A tryptophan set in a loop, with other aromatic side chains nearby, marks this site on a mycothiol-dependent maleylpyruvate isomerase metal-binding domain-containing protein from Actinomycetota. The binder is an 89-residue minibinder. All structures and outcomes here are computed predictions, and no binding has been measured.

Target sequence: MELKELLVVAEEAGRSLIDSAEKDLDANVPKCPEWNNSELLNHLKMVWWFSAAQISAGDQNERAVPSDEMKDSPLDQLEHLLDAFQINDFSSPCWSWTSNKTVGFWVRRMAHENTVHNWDAEGALGTHSPISTLLALDGIEEKLGLLKSDADFPNTSIHLHCTDCGGEWILSTSSGELEIKREHGKADAAVKGKAEDILLYLWGRGQENLECFGDEETINNWSSIGP

Starting binder sequence: MPEFARFYVLAMFRAWLNNARAEIKRKGGLTPKEARKLRLKFRRFLIQHVNRSYILLIEYMDEVKEYMKEAMRAADELIAAALGKRKPN

Computed backbone of the complex, before any changes:
């Protein structure tokens, strides 16, 4: 997806997330069971505050520490972040933990952060709006691009197969190094289903809606892999 | 700065501890198989929470890793205390 489209997603998912969470602030978030919706919103305020600080500092070499006061309301903090996106070019430099050290990195990161947490907030209310196949596919590629090659990955392989688009990946490690191949192939385990459900799986929301093949421990270990 | 990371990990451990105590009470103790499952569930919970909040924790990852080790040690002590105390329904 283009960054201009992802900026629209970041705003719309952020507003929807706030609206959903505010319907019942005390509702437990099933896929983040340590949180209710109030705590979910506070997490997002901190993420939006931190992200805005990186953009404002404009230092691609050094992570900025926020020096301004976090906004009182989630909506005010979201709008502060959106204003930072709007006054900068997508190519403007800022820090990230990846090789993409631009404002565009944070636009894409916030589009998917807000999309997945909107799904969480809706889940606290007992429902889920569908995540489009195209957006979910972009989110899978974004997640895979966030991973560092030397992080603590399972010493196994997994095949991810989308049934609603052409998305296929083999994630494997040997000697602690991650390899990602965009192809069909055999692995120690496989998960197959909609791009939406594969995106959610990679962010630790489970595999209940996926067809799973192979070792259960391997499938569980590849869920919610970190950078 | 390290205080922020410490509060974050302790909040995760506190939430897990409440759920784990309720599960142990409902079962009346733990079998060795149940103990392994509970430990793996907690480890996965910690990893998922840290990964979800990575944006906020990245500067403090050395401290976060140490607090995760402390949380796992405390979880192991809770599980060990519950082993072999199985009660009938």
């Amino acid at each position: 997806m283009e960054l201009k489209e992802l900026l629209v997603v970041a705003e719309e998912a952020g507003r929807s997330l706030i609206d959903s969470a505010e319907k019942d602030l005390d509702a437990n978030v099933p896929k983040c069971p340590e949180w209710n919706n109030s705590e979910l919103l506070n997490h997002l305020k901190m993420v939006w505050w931190f992200s805005a600080a990186q953009i404002s500092a404009g230092d691609q070499n050094e992570r900025a520490v926020p020096s301004d006061e976090m906004k009182d309301s989630p909506l005010d903090q979201l709008e502060h972040l959106l204003d930072a996106f709007q006054i900068n070019d997508f190519s403007s430099p800022c820090w990230s933990w990846t090789s993409n050290k631009t404002v565009g990195f944070w636009v894409r990161r916030m589009a998917h952060e807000n999309t997945v947490h909107n799904w969480d907030a809706e889940g606290a209310l007992g429902t889920h709006s569908p995540i489009s196949t195209l957006l979910a596919l972009d989110g899978i590629e974004e997640k895979l691009g966030l991973l560092k090659s030397d992080a603590d990955f399972p010493n196994t392989s997994i095949h991810l197969h989308c049934t609603d688009c052409g998305g296929e990946w083999i994630l494997s490690t040997s000697s602690g190094e991650l390899e990602i191949k965009r192809e069909h192939g055999k692995a120690d385990a496989a998960v197959k289903g909609k791009a939406e459900d594969i995106l959610l799986y990679l962010w630790g929301r489970g595999q209940e809606n996926l067809e799973c093949f192979g070792d259960e421990e391997t499938i569980n270990n590849w869920s919610s892999i970190g950078p | 700065m390290p205080e922020f990371a410490r509060f974050y990990v302790l909040a995760m451990f506190r939430a897990w501890l409440n759920n784990a105590r309720a599960e142990i009470k409902r079962k009346g103790g733990l079998t060795p198989k149940e103990a392994r499952k509970l430990r793996l569930k907690f480890r996965r919970f910690l990893i998922q929470h840290v990964n979800r909040s990575y944006i906020l924790l990245i500067e403090y990852m050395d401290e976060v890793k140490e607090y995760m080790k402390e949380a796992m040690r405390a979880a192991d002590e809770l599980i060990a205390a519950a082993l072999g105390k199985r009660k009938p329904n």

That tryptophan is the target's W97, and Y54, I55 and I58 of the binder's second helix lie against it. Earlier in that helix, F45, H49 and R52 meet a target loop at E34. Each variant is made from, and compared with, the parent sequence, meaning the best design so far.

## Variant 1: I58K

I58K ranks far worse than the parent sequence. The isoleucine, at the end of helix 2, rests against the target's R63, W95 and W97, whereas the lysine variant has no reliable pose. A positive charge beside R63 may be unfavorable.

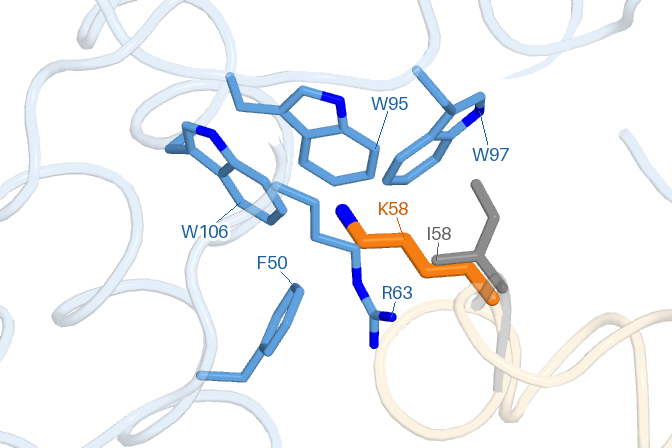
I58K laid onto the parent's pose, with the old side chain gray, the new one orange and target residues, including R63, W95 and W97, blue. Here and below, any dashes link polar atoms that lie close in one sampled model; only those that persist from model to model count as bonds in the text.

## Variant 2: I55D

With I55D, predicted affinity falls sharply. I55 sits among the target's F50, W97, W106 and R109, and the aspartate variant cannot be placed with confidence. Burying a carboxylate in this largely aromatic pocket probably costs too much in lost hydration.

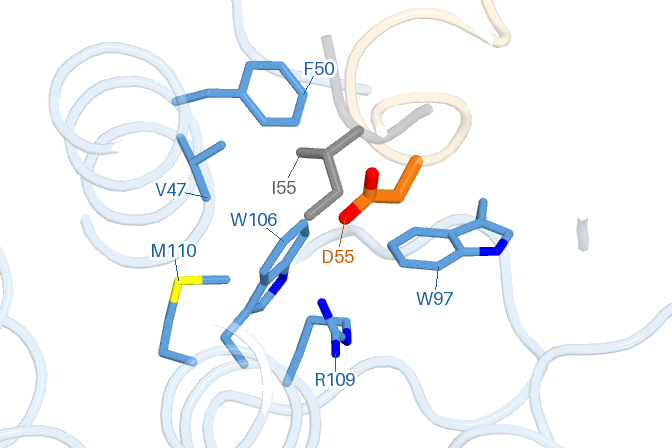
I55D among target residues F50, W97, W106 and R109.

## Variant 3: I58P

The replacement I58P scores far below the parent sequence. No dependable arrangement takes the place of the packing on target R63, W95 and W97. Proline lacks a backbone amide hydrogen and may distort the end of the helix.

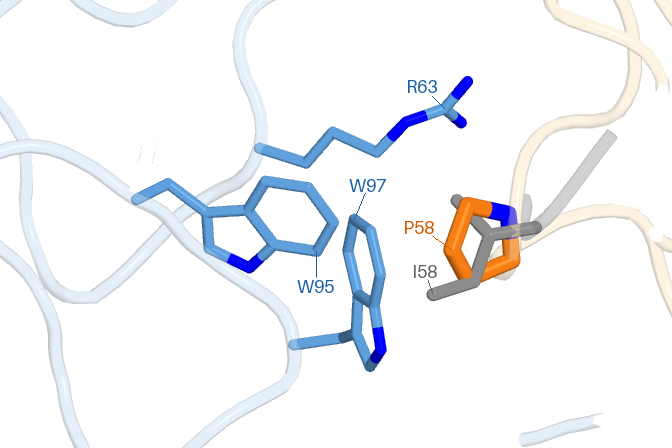
I58P laid onto the parent's pose beside target R63, W95 and W97.

## Variant 4: I55K and L56A

Together, I55K and L56A make the modelled interaction much weaker. The first puts a charge at the aromatic pocket, and the second shortens a leucine that covers target M46, V47 and F50. The pose becomes uncertain, and either replacement could be responsible.

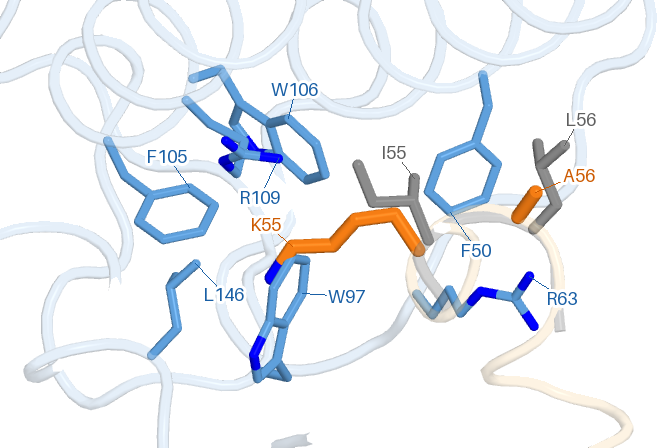
I55K and L56A laid onto the parent's pose near target F50, W97 and W106.

## Variant 5: S53K and E59Y

The pair S53K and E59Y ranks far worse. In the parent sequence, S53 only grazes target H43, while E59, just past helix 2, forms a salt bridge with target R63. Tyrosine cannot keep that charge pairing, but the variant has no trustworthy pose and the lysine may share the blame.

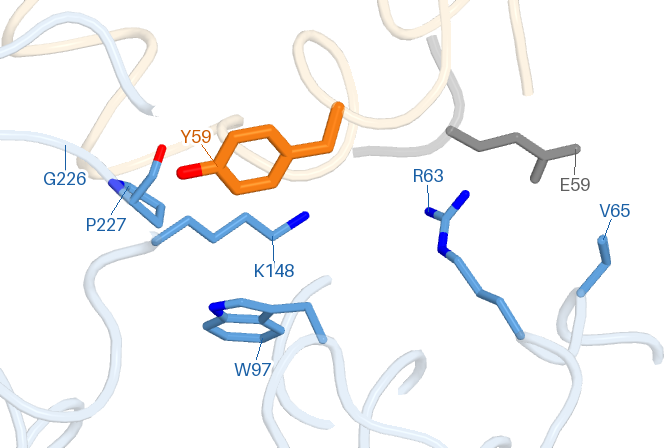
E59Y laid onto the parent's pose, with target R63, V65 and W97.

## Variant 6: I55W

I55W scores below the parent sequence. How tryptophan would meet target F50, W97, W106 and R109 is unresolved. The loss is smaller than with aspartate, suggesting that a hydrophobic side chain suits the pocket better but that this one is too bulky.

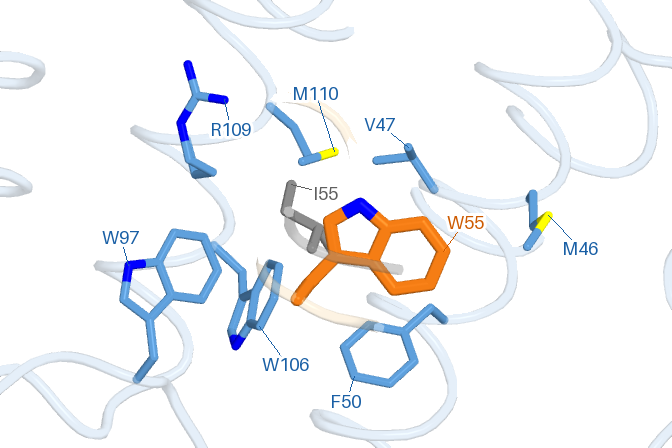
I55W with target F50, W97, W106 and R109.

## Variant 7: Y54D

Predicted affinity falls steeply with Y54D. The tyrosine lies against target W97 and P227, and no convincing pose emerges without it. A short, charged aspartate presumably cannot replace the broad face of the ring.

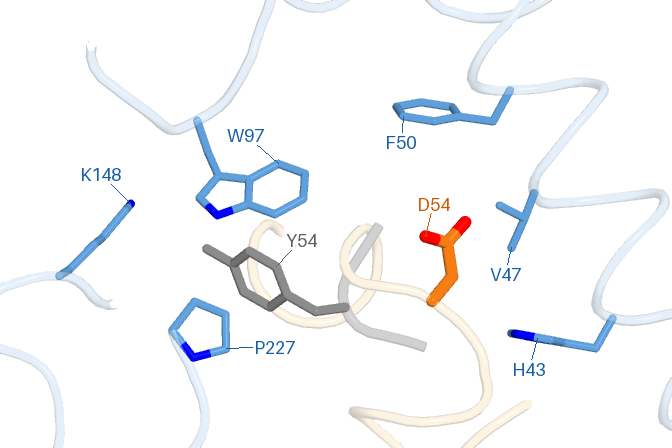
Y54D laid onto the parent's pose near target W97, K148 and P227.

## Variant 8: Y54L

Y54L ranks far worse than the parent sequence, and its placement is also uncertain. Since leucine is nonpolar, hydrophobicity alone seems insufficient against target W97 and P227. Tyrosine's flat shape, reach or hydroxyl may be needed.

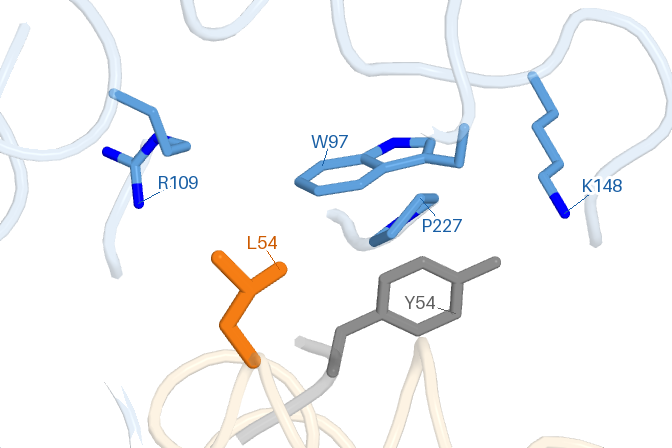
Y54L beside target W97, R109, K148 and P227.

## Variant 9: I55E

The modelled interaction gets much weaker with I55E, and no reliable complex is predicted. Glutamate reaches farther than aspartate, yet target R109 apparently cannot compensate for either acid among F50, W97 and W106.

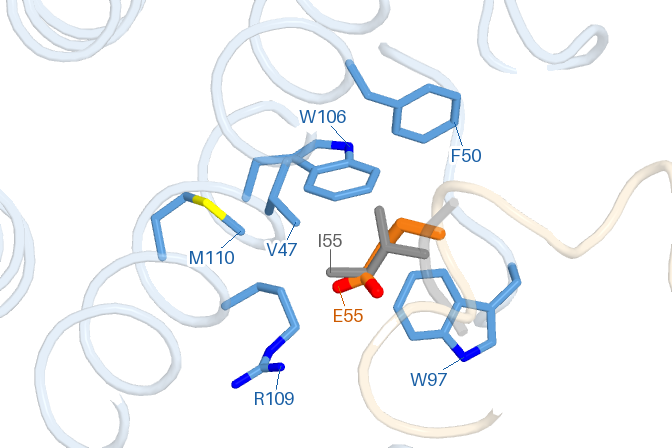
I55E among target F50, W97, W106 and R109.

## Variant 10: W16L

W16L, in helix 1, ranks better and joins the parent sequence. Neither side chain contacts the target consistently here, so the benefit is probably indirect, perhaps through the packing of the binder's helices.

Elsewhere, binder S53 and the R52 backbone gain hydrogen bonds to target H43, and binder Y54 reaches target W203. Binder N51 and I58 lose their packing on target G226 and W95, respectively.

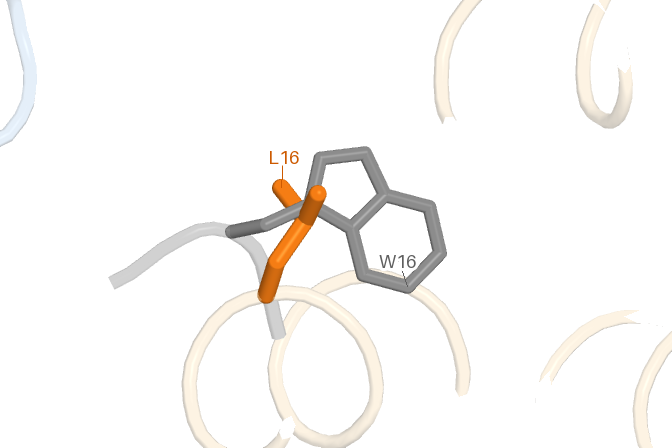
W16L, with no target residue close enough to be drawn.

## Variant 11: Q48T

Q48T scores far below the new parent sequence. The glutamine in helix 2 only brushes target G204 and S224, while threonine packs against S224. Binder N51 and R52 gain contact with target G226 and H117, but binder L56 leaves target F50. These shifts do not readily explain so large a loss, although threonine's low helix propensity may contribute.

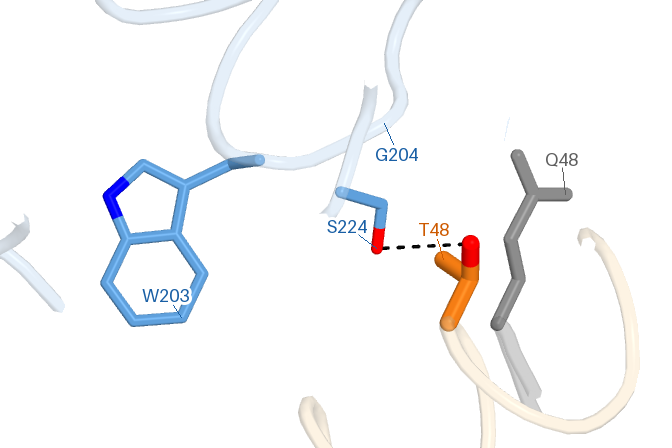
Q48T near target W203, G204 and S224.

## Variant 12: F45Q and I55P

With F45Q and I55P, predicted affinity falls. Position 45 trades packing on target E34 for a glancing contact with P33. Proline keeps target F50 and W97 and adds a backbone hydrogen bond to R63, but loses W106 and R109.

Binder F4 and Y8 gain contacts, while M12 leaves target E34 and binder R52 loses hydrogen bonds to target K31 and H43. An underfilled pocket is a plausible cause, though this variant cannot separate the replacements.

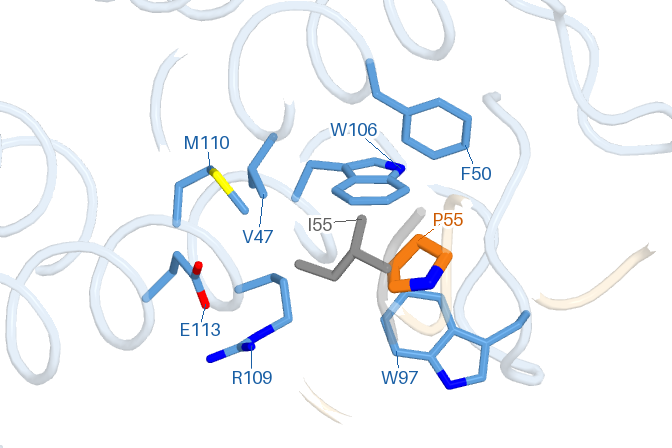
I55P with target F50, W97, W106 and R109.

## Variant 13: Y60T

Y60T ranks far worse and yields no dependable pose. The tyrosine, in the loop after helix 2, makes only marginal contact with target R63, so its contacts do not explain the result.

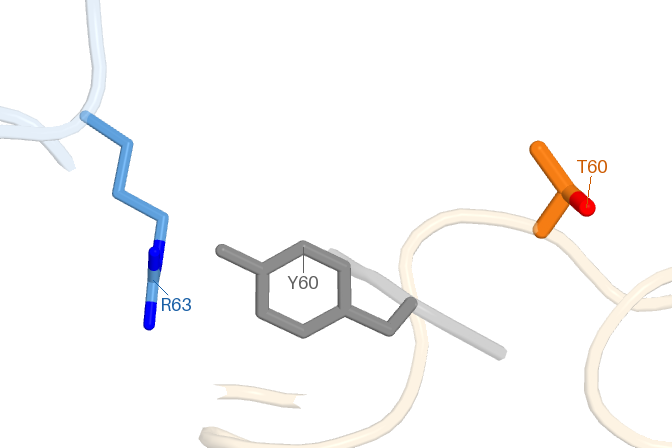
Y60T laid onto the parent's pose beside target R63.

## Variant 14: A5L and F45Q

A5L and F45Q make the modelled interaction much stronger, and both are carried forward. Position 5, in helix 1, has no persistent target contact before or after, while position 45 moves from target E34 to P33.

Helix 1 engages more fully, with F4, Y8 and A15 meeting target W49, M46 and E34, respectively. The contacts with target H43 and W203 gained under W16L disappear. Glutamine may suit the acidic loop better than phenylalanine, and leucine may steady helix 1, but neither can be credited alone.

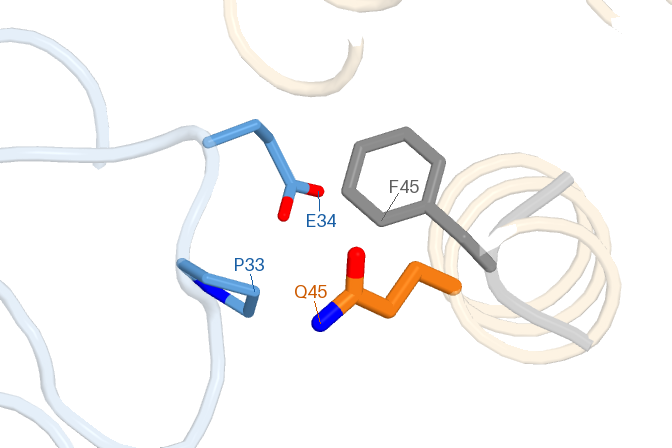
F45Q beside target P33 and E34.

## Variant 15: L40S

L40S leaves predicted affinity essentially unchanged and is not kept. Neither leucine nor serine at this helix 2 position holds a contact with the target, which is consistent with the neutral result.

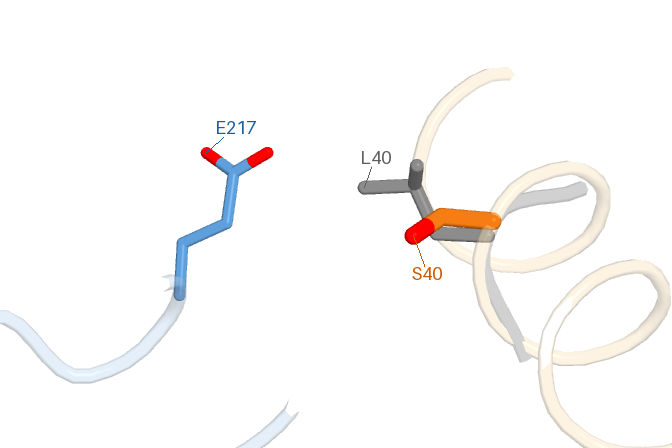
L40S with target E217.

## Variant 16: M12A

M12A scores above the parent sequence and is retained. Alanine, like methionine, touches target E34 from helix 1. Binder Y8 now packs against target W35 and H43, and binder H49 also reaches W35, while binder R52 stops packing on target R205. The smaller side chain may let the target loop settle closer.

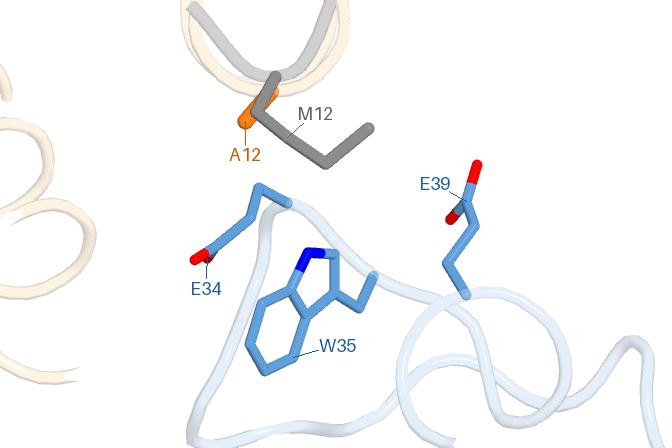
M12A near target E34, W35 and E39.

## Variant 17: I58N

I58N ranks about level with the parent sequence, which keeps its isoleucine. Packing on target W95 and W97 gives way to hydrogen bonds to target R63 from the asparagine and the binder's L56 backbone. These may offset the lost packing, so the earlier results with lysine and proline need not imply a requirement for hydrophobicity, although those variants have a different parent.

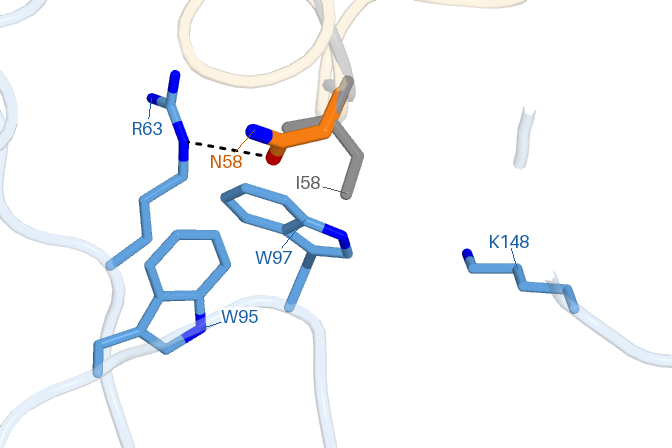
I58N beside target R63, W95, W97 and K148.

## What the target favors

The best design carries A5L, M12A, W16L and F45Q. It ranks far better than the start, and its interface is predicted with confidence.

Final binder sequence: MPEFLRFYVLAAFRALLNNARAEIKRKGGLTPKEARKLRLKFRRQLIQHVNRSYILLIEYMDEVKEYMKEAMRAADELIAAALGKRKPN

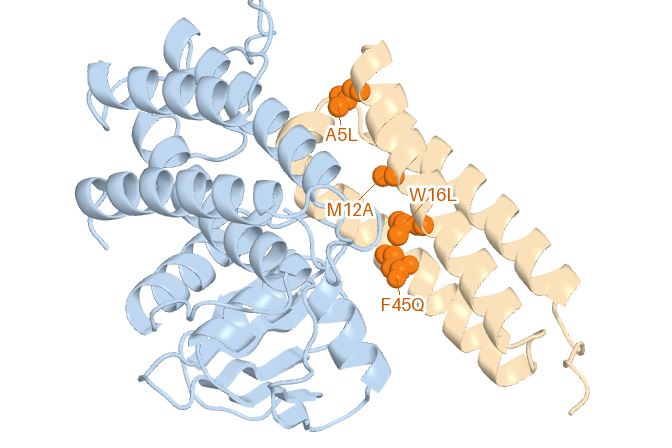
The final complex, with the target pale blue, the binder pale orange and side chains that differ from the start as orange spheres.

The predictions favor a helix that presents tyrosine at position 54 to target W97 and P227, and isoleucine at 55 to the pocket of F50, W97, W106 and R109. In the final model, binder Y54 also hydrogen-bonds to target K148, and binder L56 covers target M46 and V47. Position 58 accepts isoleucine or asparagine. The binder's Q48, now hydrogen-bonded to the backbone of target G204, is worth keeping, as is its Y60.

At the target's E34, binder H49 supplies a hydrogen bond and R52 a salt bridge, though neither is tested by replacement. Around them the predictions favor less bulk: alanine at 12, leucine at 16, which ends up against target P33 and E34, and glutamine at 45 in combination with leucine at 5. They disfavor acids or tryptophan at 55, aspartate or leucine at 54, lysine or proline at 58, and threonine at 48 or 60. Lysine or proline at 55, L56A, S53K and E59Y also call for caution, although each appears only alongside another replacement.